An exposed tryptophan, just ahead of the active-site cysteines, was the most distinctive residue of this site on thioredoxin. The binder was an antibody Fv. All structures and outcomes here are computational predictions, and none comes from an assay.

Target sequence: MSDLIINTTDANFDQDVLQSDVPVLVDFWATWCGPCKAIAPILEDLATEYQGKVKIVKVDVDNNPQAASRFGIRNIPTLFVFKGGEKVDSVMGLQPKAELAKVLDKHL

Starting design: VH: EVQLVQSGAEVKKPGSSVKVSCKASGYTFTTYYMSWVRQAPGQGLEWMGEIFAYIDTTYYAQKFQGRVTITADESTSTAYMELSSLRSEDTAVYYCARGSNDLQFSAEYWGQGTLVTVSS VL: NFMLTQPHSVSESPGKTVTISCTRSSGSNGFGYVQWYQQRPGSAPTTVIYRDNERLSGVPDRFSGSIDSSSNSASLTISGLKTEDEADYYCQSLDSKSKSGVFGGGTKLTVL

A model of the two together, with the target as the first chain:
Amino acid sequence: MSDLIINTTDANFDQDVLQSDVPVLVDFWATWCGPCKAIAPILEDLATEYQGKVKIVKVDVDNNPQAASRFGIRNIPTLFVFKGGEKVDSVMGLQPKAELAKVLDKHL
Amino acid sequence: EVQLVQSGAEVKKPGSSVKVSCKASGYTFTTYYMSWVRQAPGQGLEWMGEIFAYIDTTYYAQKFQGRVTITADESTSTAYMELSSLRSEDTAVYYCARGSNDLQFSAEYWGQGTLVTVSS
Amino acid sequence: NFMLTQPHSVSESPGKTVTISCTRSSGSNGFGYVQWYQQRPGSAPTTVIYRDNERLSGVPDRFSGSIDSSSNSASLTISGLKTEDEADYYCQSLDSKSKSGVFGGGTKLTVL
Repeated sequence: MSDLIINTTDANFDQDVLQSDVPVLVDFWATWCGPCKAIAPILEDLATEYQGKVKIVKVDVDNNPQAASRFGIRNIPTLFVFKGGEKVDSVMGLQPKAELAKVLDKHL
Repeated sequence: EVQLVQSGAEVKKPGSSVKVSCKASGYTFTTYYMSWVRQAPGQGLEWMGEIFAYIDTTYYAQKFQGRVTITADESTSTAYMELSSLRSEDTAVYYCARGSNDLQFSAEYWGQGTLVTVSS
Repeated sequence: NFMLTQPHSVSESPGKTVTISCTRSSGSNGFGYVQWYQQRPGSAPTTVIYRDNERLSGVPDRFSGSIDSSSNSASLTISGLKTEDEADYYCQSLDSKSKSGVFGGGTKLTVL
């Protein structure tokens, strides 16, 4: 299960996200963030359901402040959809799985 | 519509505890932060703490750590703030405030306030 | 710890424009989102500005919020000032270091 989700770093962000051949859902999170913890099992479900179609990547903002600063992250959770190396969509805060799925489907 | 209805005013003696309730309606109670803010007479607003009830996660301001307990009862959509070891300087109006699901320490909607008076 | 500094009071005549400042103390990385609350005498606070510049439903468009990153400050601007705008105004932001909320000291607006 957890093997489907990539925990990227400041050093690996470009490779894991910007250079991906499929759309990427990037979750900016932290261990102290309640809504971030609540969304984690939803992301595991989506990783399974979208295997091969969408890559799911997590960025711990406490350990990877450069990626967070680069994209101007000011609240968490923040979820960005990247496609072709460009941010094409964003979602703020805890959302139901169905709503996140709708966002991903827009960019397939 | 979002509504936050708090319990009534209380008069307490020094050294006792008070528990203020905040009943929420008009939204999904567990998926938004609920914050507690107080205001002493003639003073400004002071953040006390908050809860995210979905996973029962709480955060407290350092000033209140060890004296404040914030809880939630999902079945009644009610948040509680309990302050122990009361002193006269704890006399204040206590507010609950609903925040957001992505921004900590913020408030969108406020309860009517609960006056807690601590006197001997 | 960072602090949010507001003027203690401001006053202005009806119909004019007033700006209330909120300045973050030095020694912090970045400036989190700023909220603005209005509190009329004897009443609970209400939220007028959320996330720097977003008005909540029912807030007149003569209220606006802005950020000046170069001066590490936020501003609440009220144009077309009305006597009903007389209230205390508080800014508030996240201190990411201590993971806590911070309120400014409040500004009393008098409409003369």

Binder residues are marked HC (heavy chain) or LC (light chain), and unmarked residues belong to the target. Numbering is sequential along each chain, not by an antibody scheme.

At the start, CDR-H2 covered Trp32 and the helix running through Gly34, Pro35, Lys37 and Ala38. CDR-H3 hydrogen-bonded to the loops bearing Asn75, Ile76 and Leu94, while the light chain held Arg74. Each trial was made from, and compared with, the best design so far, called the baseline.

Trial 1 put isoleucine in place of HC Gly99, serine in place of LC Gly32 and arginine in place of LC Lys99, and scored below the baseline. LC Gly32 had hydrogen-bonded to Arg74 through its backbone, LC Lys99 had rested on Trp32, and HC Gly99 had lacked a steady contact. The variant could not be placed reliably. Replacing two glycines may have distorted the loops.

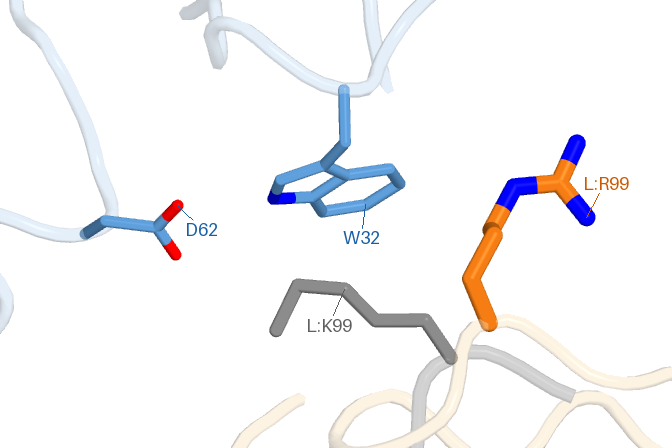
Arginine in place of LC Lys99, overlaid on the earlier pose near Trp32 and Asp62, with the old side chain gray, the new one orange and target residues blue. Throughout, dashed lines are the polar contacts of just the one model drawn; a bond that most other predictions lack is treated as absent in the text.

Trial 2, with phenylalanine in place of HC Tyr54, lysine in place of LC Gly32 and isoleucine in place of LC Asp52, also scored below the baseline. HC Tyr54 had lain against Ala38, and LC Asp52 in CDR-L2 had formed a salt bridge with Arg74. The new pose was uncertain, but removing an acid and adding a positive charge near an arginine was plausibly unfavorable.

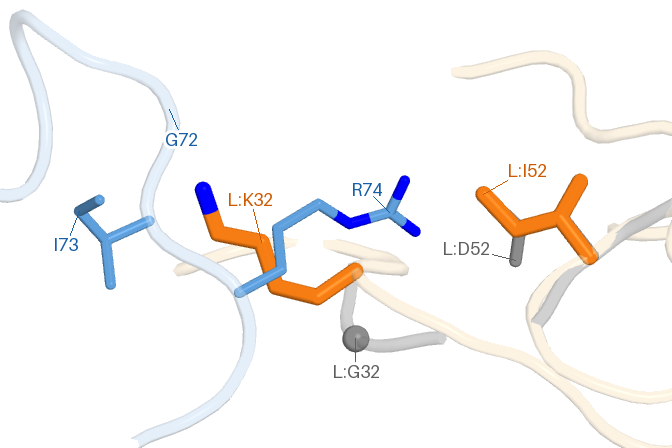
Lysine in place of LC Gly32 and isoleucine in place of LC Asp52, overlaid on the earlier pose beside Gly72, Ile73 and Arg74.

Trial 3 combined threonine in place of HC Phe52, tyrosine in place of HC Ile55 and glutamate in place of LC Asp52. It scored below the baseline. The phenylalanine had covered Gly34, Pro35 and Leu94, and the isoleucine had met Gly34, Lys37 and Ala38. No dependable pose emerged. The charge facing Arg74 was preserved, so disturbed helix packing or glutamate's extra length may have been responsible.

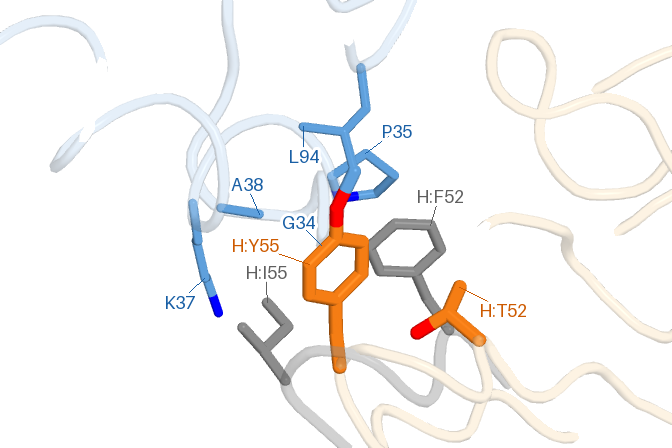
Tyrosine in place of HC Ile55 and threonine in place of HC Phe52, with Gly34, Pro35, Lys37, Ala38 and Leu94.

In trial 4, isoleucine in place of LC Tyr33 scored about level with the baseline and was not kept. Both side chains lay against Arg74 and Asn75, which suggested that this CDR-L1 position did not need an aromatic ring.

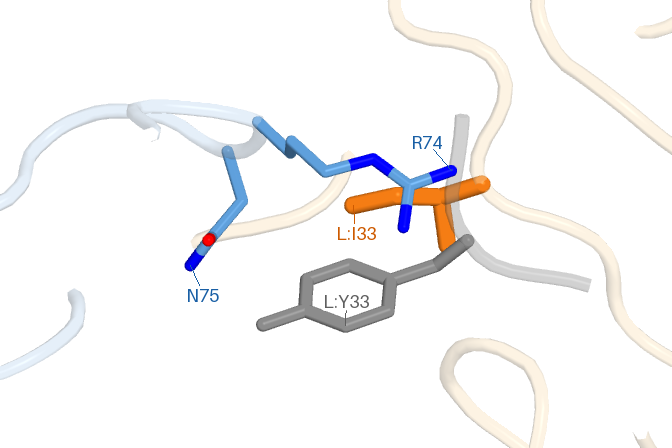
Isoleucine in place of LC Tyr33, beside Arg74 and Asn75.

Valine in place of HC Phe52, alone in trial 5, scored below the baseline. The complex could no longer be modelled with confidence. A small branched side chain probably could not replace the flat ring over Gly34 and Pro35, since exposed glycine and proline offer good surfaces for aromatic stacking.

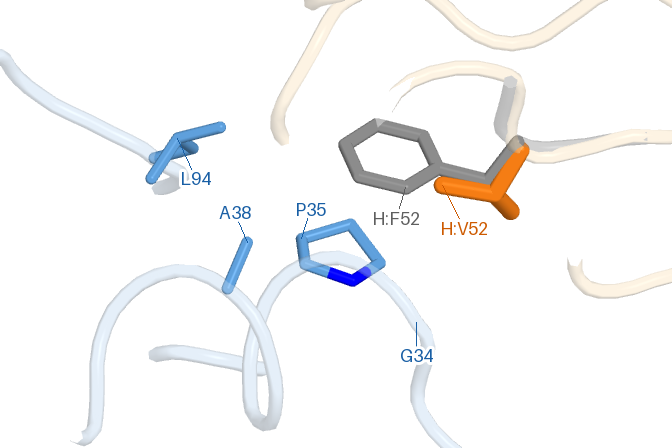
Valine in place of HC Phe52, overlaid on the earlier pose with Gly34, Pro35, Ala38 and Leu94.

Trial 6 put tryptophan in place of HC Thr31 and scored above the baseline. From CDR-H1, threonine had reached only Leu94, whereas tryptophan spread across Leu94, Gln95 and Pro96. HC Asn101 also settled against Leu94. The broad indole likely helped by burying more of this partly nonpolar loop, and it was carried forward.

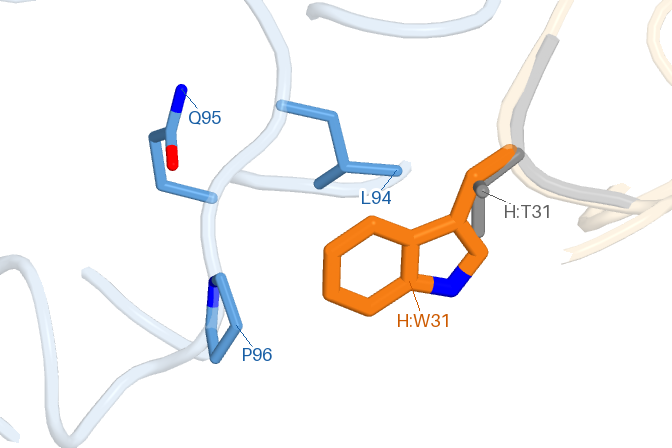
Tryptophan in place of HC Thr31, with Leu94, Gln95 and Pro96.

With isoleucine in place of HC Trp31, trial 7 scored far below the new baseline. Isoleucine kept the Leu94 contact but lost Gln95 and Pro96. Elsewhere, HC Thr57 met Gly34, and HC Asp102 exchanged packing against Asn75 for a backbone hydrogen bond. Hydrophobicity alone seemed insufficient without the reach of the larger side chain.

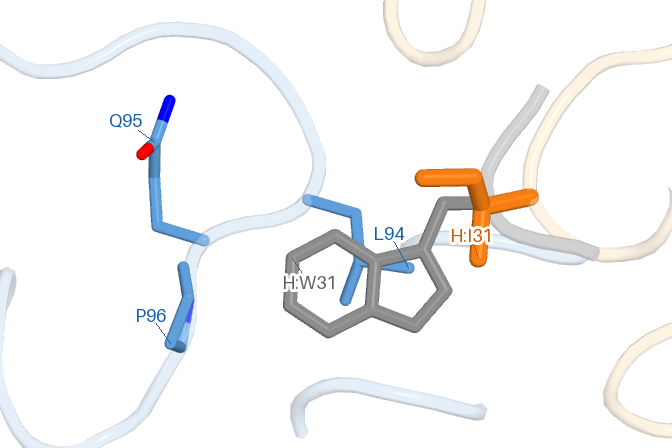
Isoleucine in place of HC Trp31, with Leu94, Gln95 and Pro96.

Trial 8 introduced valine in place of HC Ile55, asparagine in place of HC Thr57 and arginine in place of LC Gly32. It scored above the baseline, and all three were carried forward. Valine retained the contacts with Gly34, Lys37 and Ala38. Where threonine had only grazed Lys37, asparagine hydrogen-bonded to it and lay against Gly34. The arginine merely brushed Arg74, giving up glycine's backbone bond, and HC Tyr59 lost its bond to the Trp32 backbone. A closer fit of CDR-H2 to the helix may have outweighed those losses, though the trial isolated no substitution.

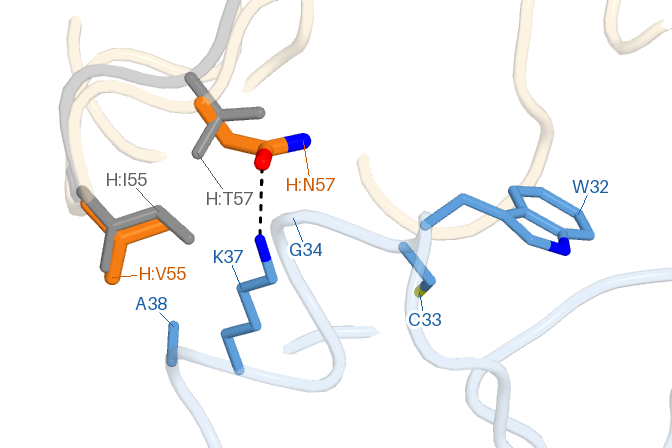
Valine in place of HC Ile55 and asparagine in place of HC Thr57, with Trp32, Gly34, Lys37 and Ala38.

Phenylalanine in place of LC Tyr33 made no clear difference in trial 9, and tyrosine stayed. The ring still met Arg74 and Asn75, so the hydroxyl appeared to contribute little.

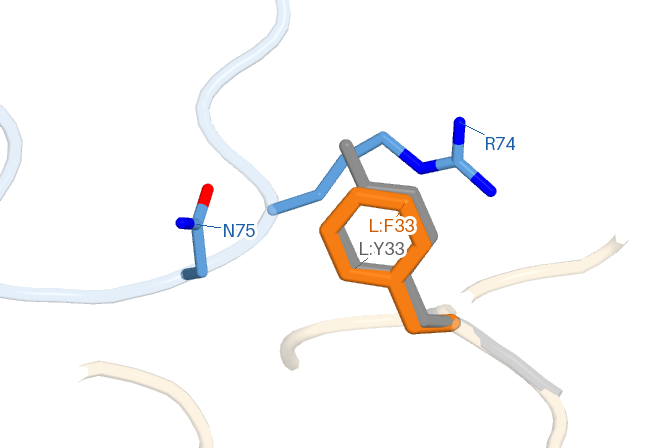
Phenylalanine in place of LC Tyr33, beside Arg74 and Asn75.

Trial 10 put glycine in place of LC Arg32, proline in place of LC Tyr33 and arginine in place of LC Ser96. The set scored above the baseline and replaced it. The restored glycine, like its predecessor, only skimmed Arg74. Proline kept tyrosine's contact with Arg74 but not Asn75, and the new CDR-L3 arginine grazed Arg74 where serine had made no steady contact. HC Asn57 moved its hydrogen bond from Lys37 to the Gly34 backbone, and HC Leu103 came against Asn75. These contacts did not clearly explain the gain, although proline may have favorably constrained CDR-L1.

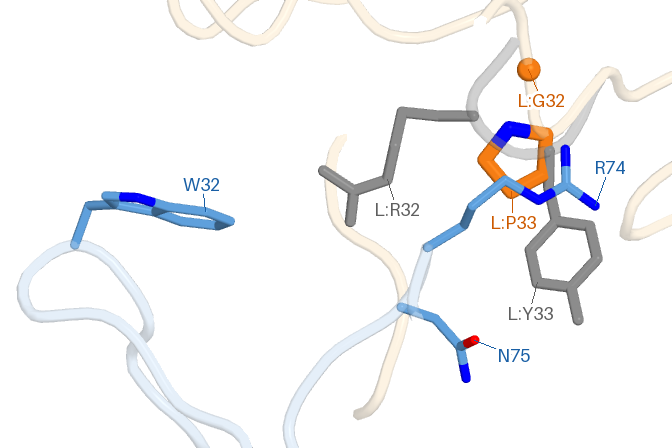
Proline in place of LC Tyr33 and glycine in place of LC Arg32, with Trp32, Arg74 and Asn75.

Leucine in place of HC Phe52, serine in place of HC Asn57 and glutamine in place of LC Asp52 together scored far below the baseline in trial 11. The old residues had supplied the ring over Gly34 and Pro35, the bond to the Gly34 backbone and the salt bridge with Arg74. The variant had no trustworthy pose, and any of the three could have mattered.

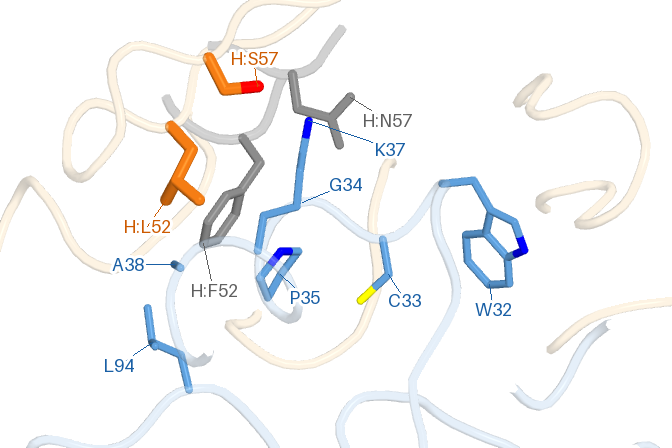
Leucine in place of HC Phe52 and serine in place of HC Asn57, near Trp32, Gly34, Pro35 and Lys37.

In trial 12, aspartate in place of LC Pro33 scored far below the baseline. It kept the contact with Arg74 and added a salt bridge to it, while HC Asp102 gained contact with Gly93, so the contacts did not account for the drop. Possible costs included stripping water from a second acid near Arg74 and losing proline's constraint.

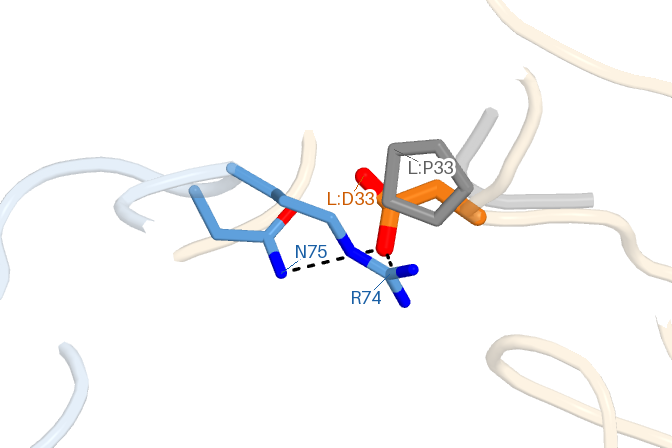
Aspartate in place of LC Pro33, beside Arg74 and Asn75.

Trial 13 combined tryptophan in place of HC Phe52, aspartate in place of HC Asn57 and leucine in place of LC Asp52, scoring far below the baseline. No reliable pose showed whether the contacts with Gly34 and Pro35 survived. Leucine could not form the Arg74 salt bridge, and the larger ring may have crowded the helix, but these effects could not be separated.

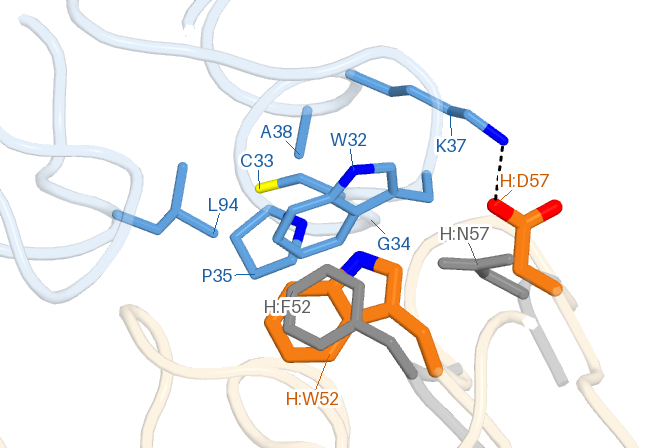
Tryptophan in place of HC Phe52 and aspartate in place of HC Asn57, near Trp32, Gly34, Pro35 and Lys37.

Trial 14 restored isoleucine in place of HC Val55 and scored below the baseline. Isoleucine touched Gly34 and Lys37 but lost valine's contact with Ala38, although LC Gly32 regained its backbone bond to Arg74. In this setting, the smaller valine appeared to fit the helix better.

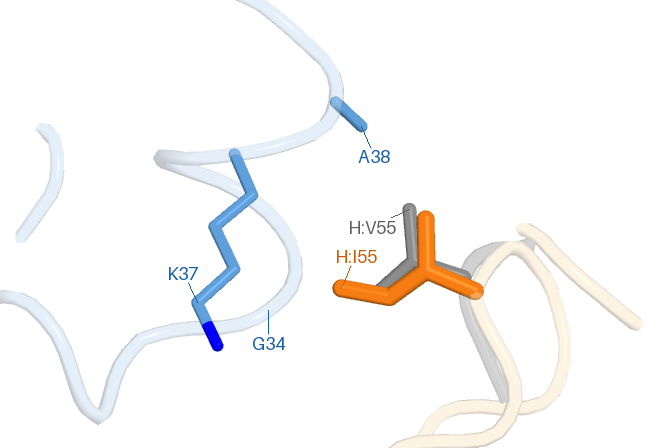
Isoleucine in place of HC Val55, with Gly34, Lys37 and Ala38.

Histidine in place of HC Leu103 scored above the baseline in trial 15 and was kept. Leucine had pressed against Asn75, whereas histidine only brushed Asn75 and Ile76. Nearby in CDR-H3, HC Asn101 lost contact with Gly93 but gained a backbone-to-backbone hydrogen bond with Leu94, and HC Asp102 now bonded to Asn75 through its backbone instead of its side chain. HC Tyr33 gained a bond to the Gly34 backbone. The benefit was therefore probably indirect, arising from how the surrounding loops sat.

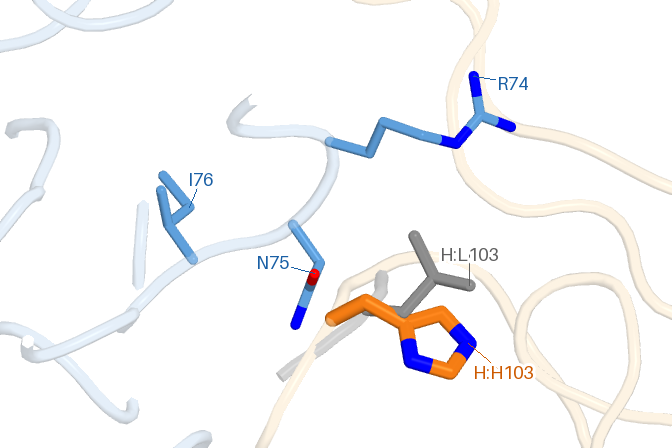
Histidine in place of HC Leu103, with Arg74, Asn75 and Ile76.

Trial 16 put tryptophan in place of HC Tyr33, threonine in place of HC Val55 and methionine in place of HC Asn57. It scored on a par with the baseline and was not adopted. Hydrogen bonds to the Gly34 backbone gave way to packing, with tryptophan on Gly34 and Pro35 and methionine on Trp32, Gly34 and Lys37. Threonine retained only a faint touch on Lys37, but HC Phe52 picked up Ala38. LC Gly30 also bonded to Arg74, and LC Phe31 met Trp32. Gains and losses apparently balanced.

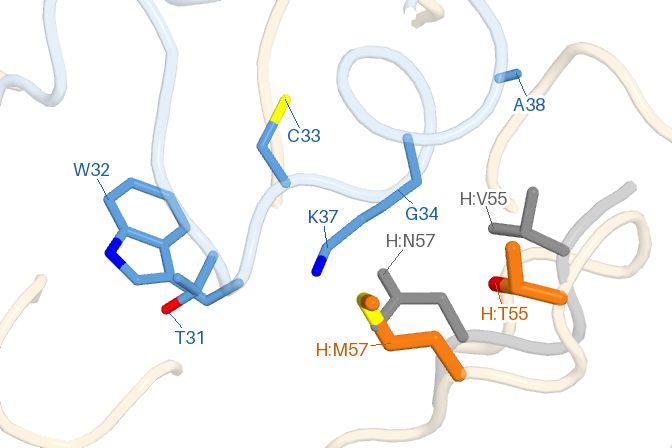
Methionine in place of HC Asn57 and threonine in place of HC Val55, with Trp32, Gly34, Lys37 and Ala38.

With tyrosine in place of HC Asn101, trial 17 scored far below the baseline. Asparagine had nestled against Leu94 and bonded to its backbone through both main chain and side chain. Tyrosine made only glancing contact with Met92, Gly93 and Leu94, and HC Gln104 lost its bond to the Ile76 backbone. The bulky ring likely kept CDR-H3 from approaching closely enough to form these bonds.

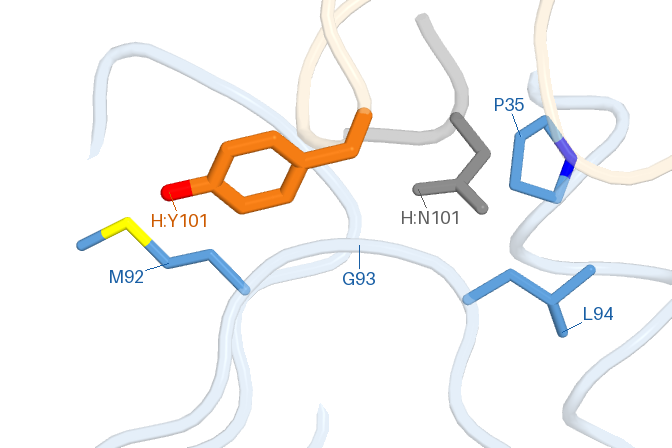
Tyrosine in place of HC Asn101, with Pro35, Met92, Gly93 and Leu94.

The best design came from trial 15. It scored far above the start, and its interface was predicted with confidence. It differed from the start by HC Trp31, HC Val55, HC Asn57, HC His103, LC Pro33 and LC Arg96.

Final design: VH: EVQLVQSGAEVKKPGSSVKVSCKASGYTFTWYYMSWVRQAPGQGLEWMGEIFAYVDNTYYAQKFQGRVTITADESTSTAYMELSSLRSEDTAVYYCARGSNDHQFSAEYWGQGTLVTVSS VL: NFMLTQPHSVSESPGKTVTISCTRSSGSNGFGPVQWYQQRPGSAPTTVIYRDNERLSGVPDRFSGSIDSSSNSASLTISGLKTEDEADYYCQSLDRKSKSGVFGGGTKLTVL

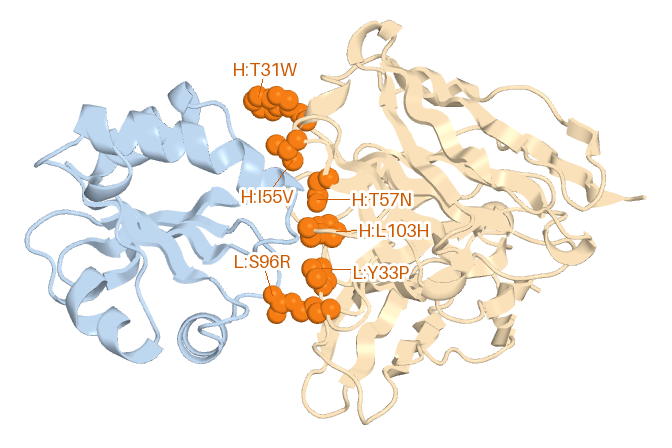
The whole final complex, with the target pale blue, the binder pale orange and side chains that differ from the start as orange spheres.

The predictions favored a binder that combined aromatic cover with hydrogen bonds to thioredoxin's exposed backbone. Single substitutions gave the clearest support to a broad ring at HC Trp31 over Leu94 to Pro96, a flat ring at HC Phe52 over Gly34 and Pro35, a compact nonpolar side chain at HC Val55, and a small amide at HC Asn101 facing the Leu94 backbone. HC His103 was preferred to leucine despite little direct contact. HC Tyr59, HC Gln104 and LC Lys99 surrounded Trp32, HC Asn57 bonded to Gly34, and the acid of LC Asp52 paired with Arg74, though none of these was tested alone. LC position 33 tolerated several uncharged side chains. The predictions argued against an acid there, against trading HC Trp31 or HC Phe52 for smaller aliphatic residues, and against a bulky ring in place of HC Asn101.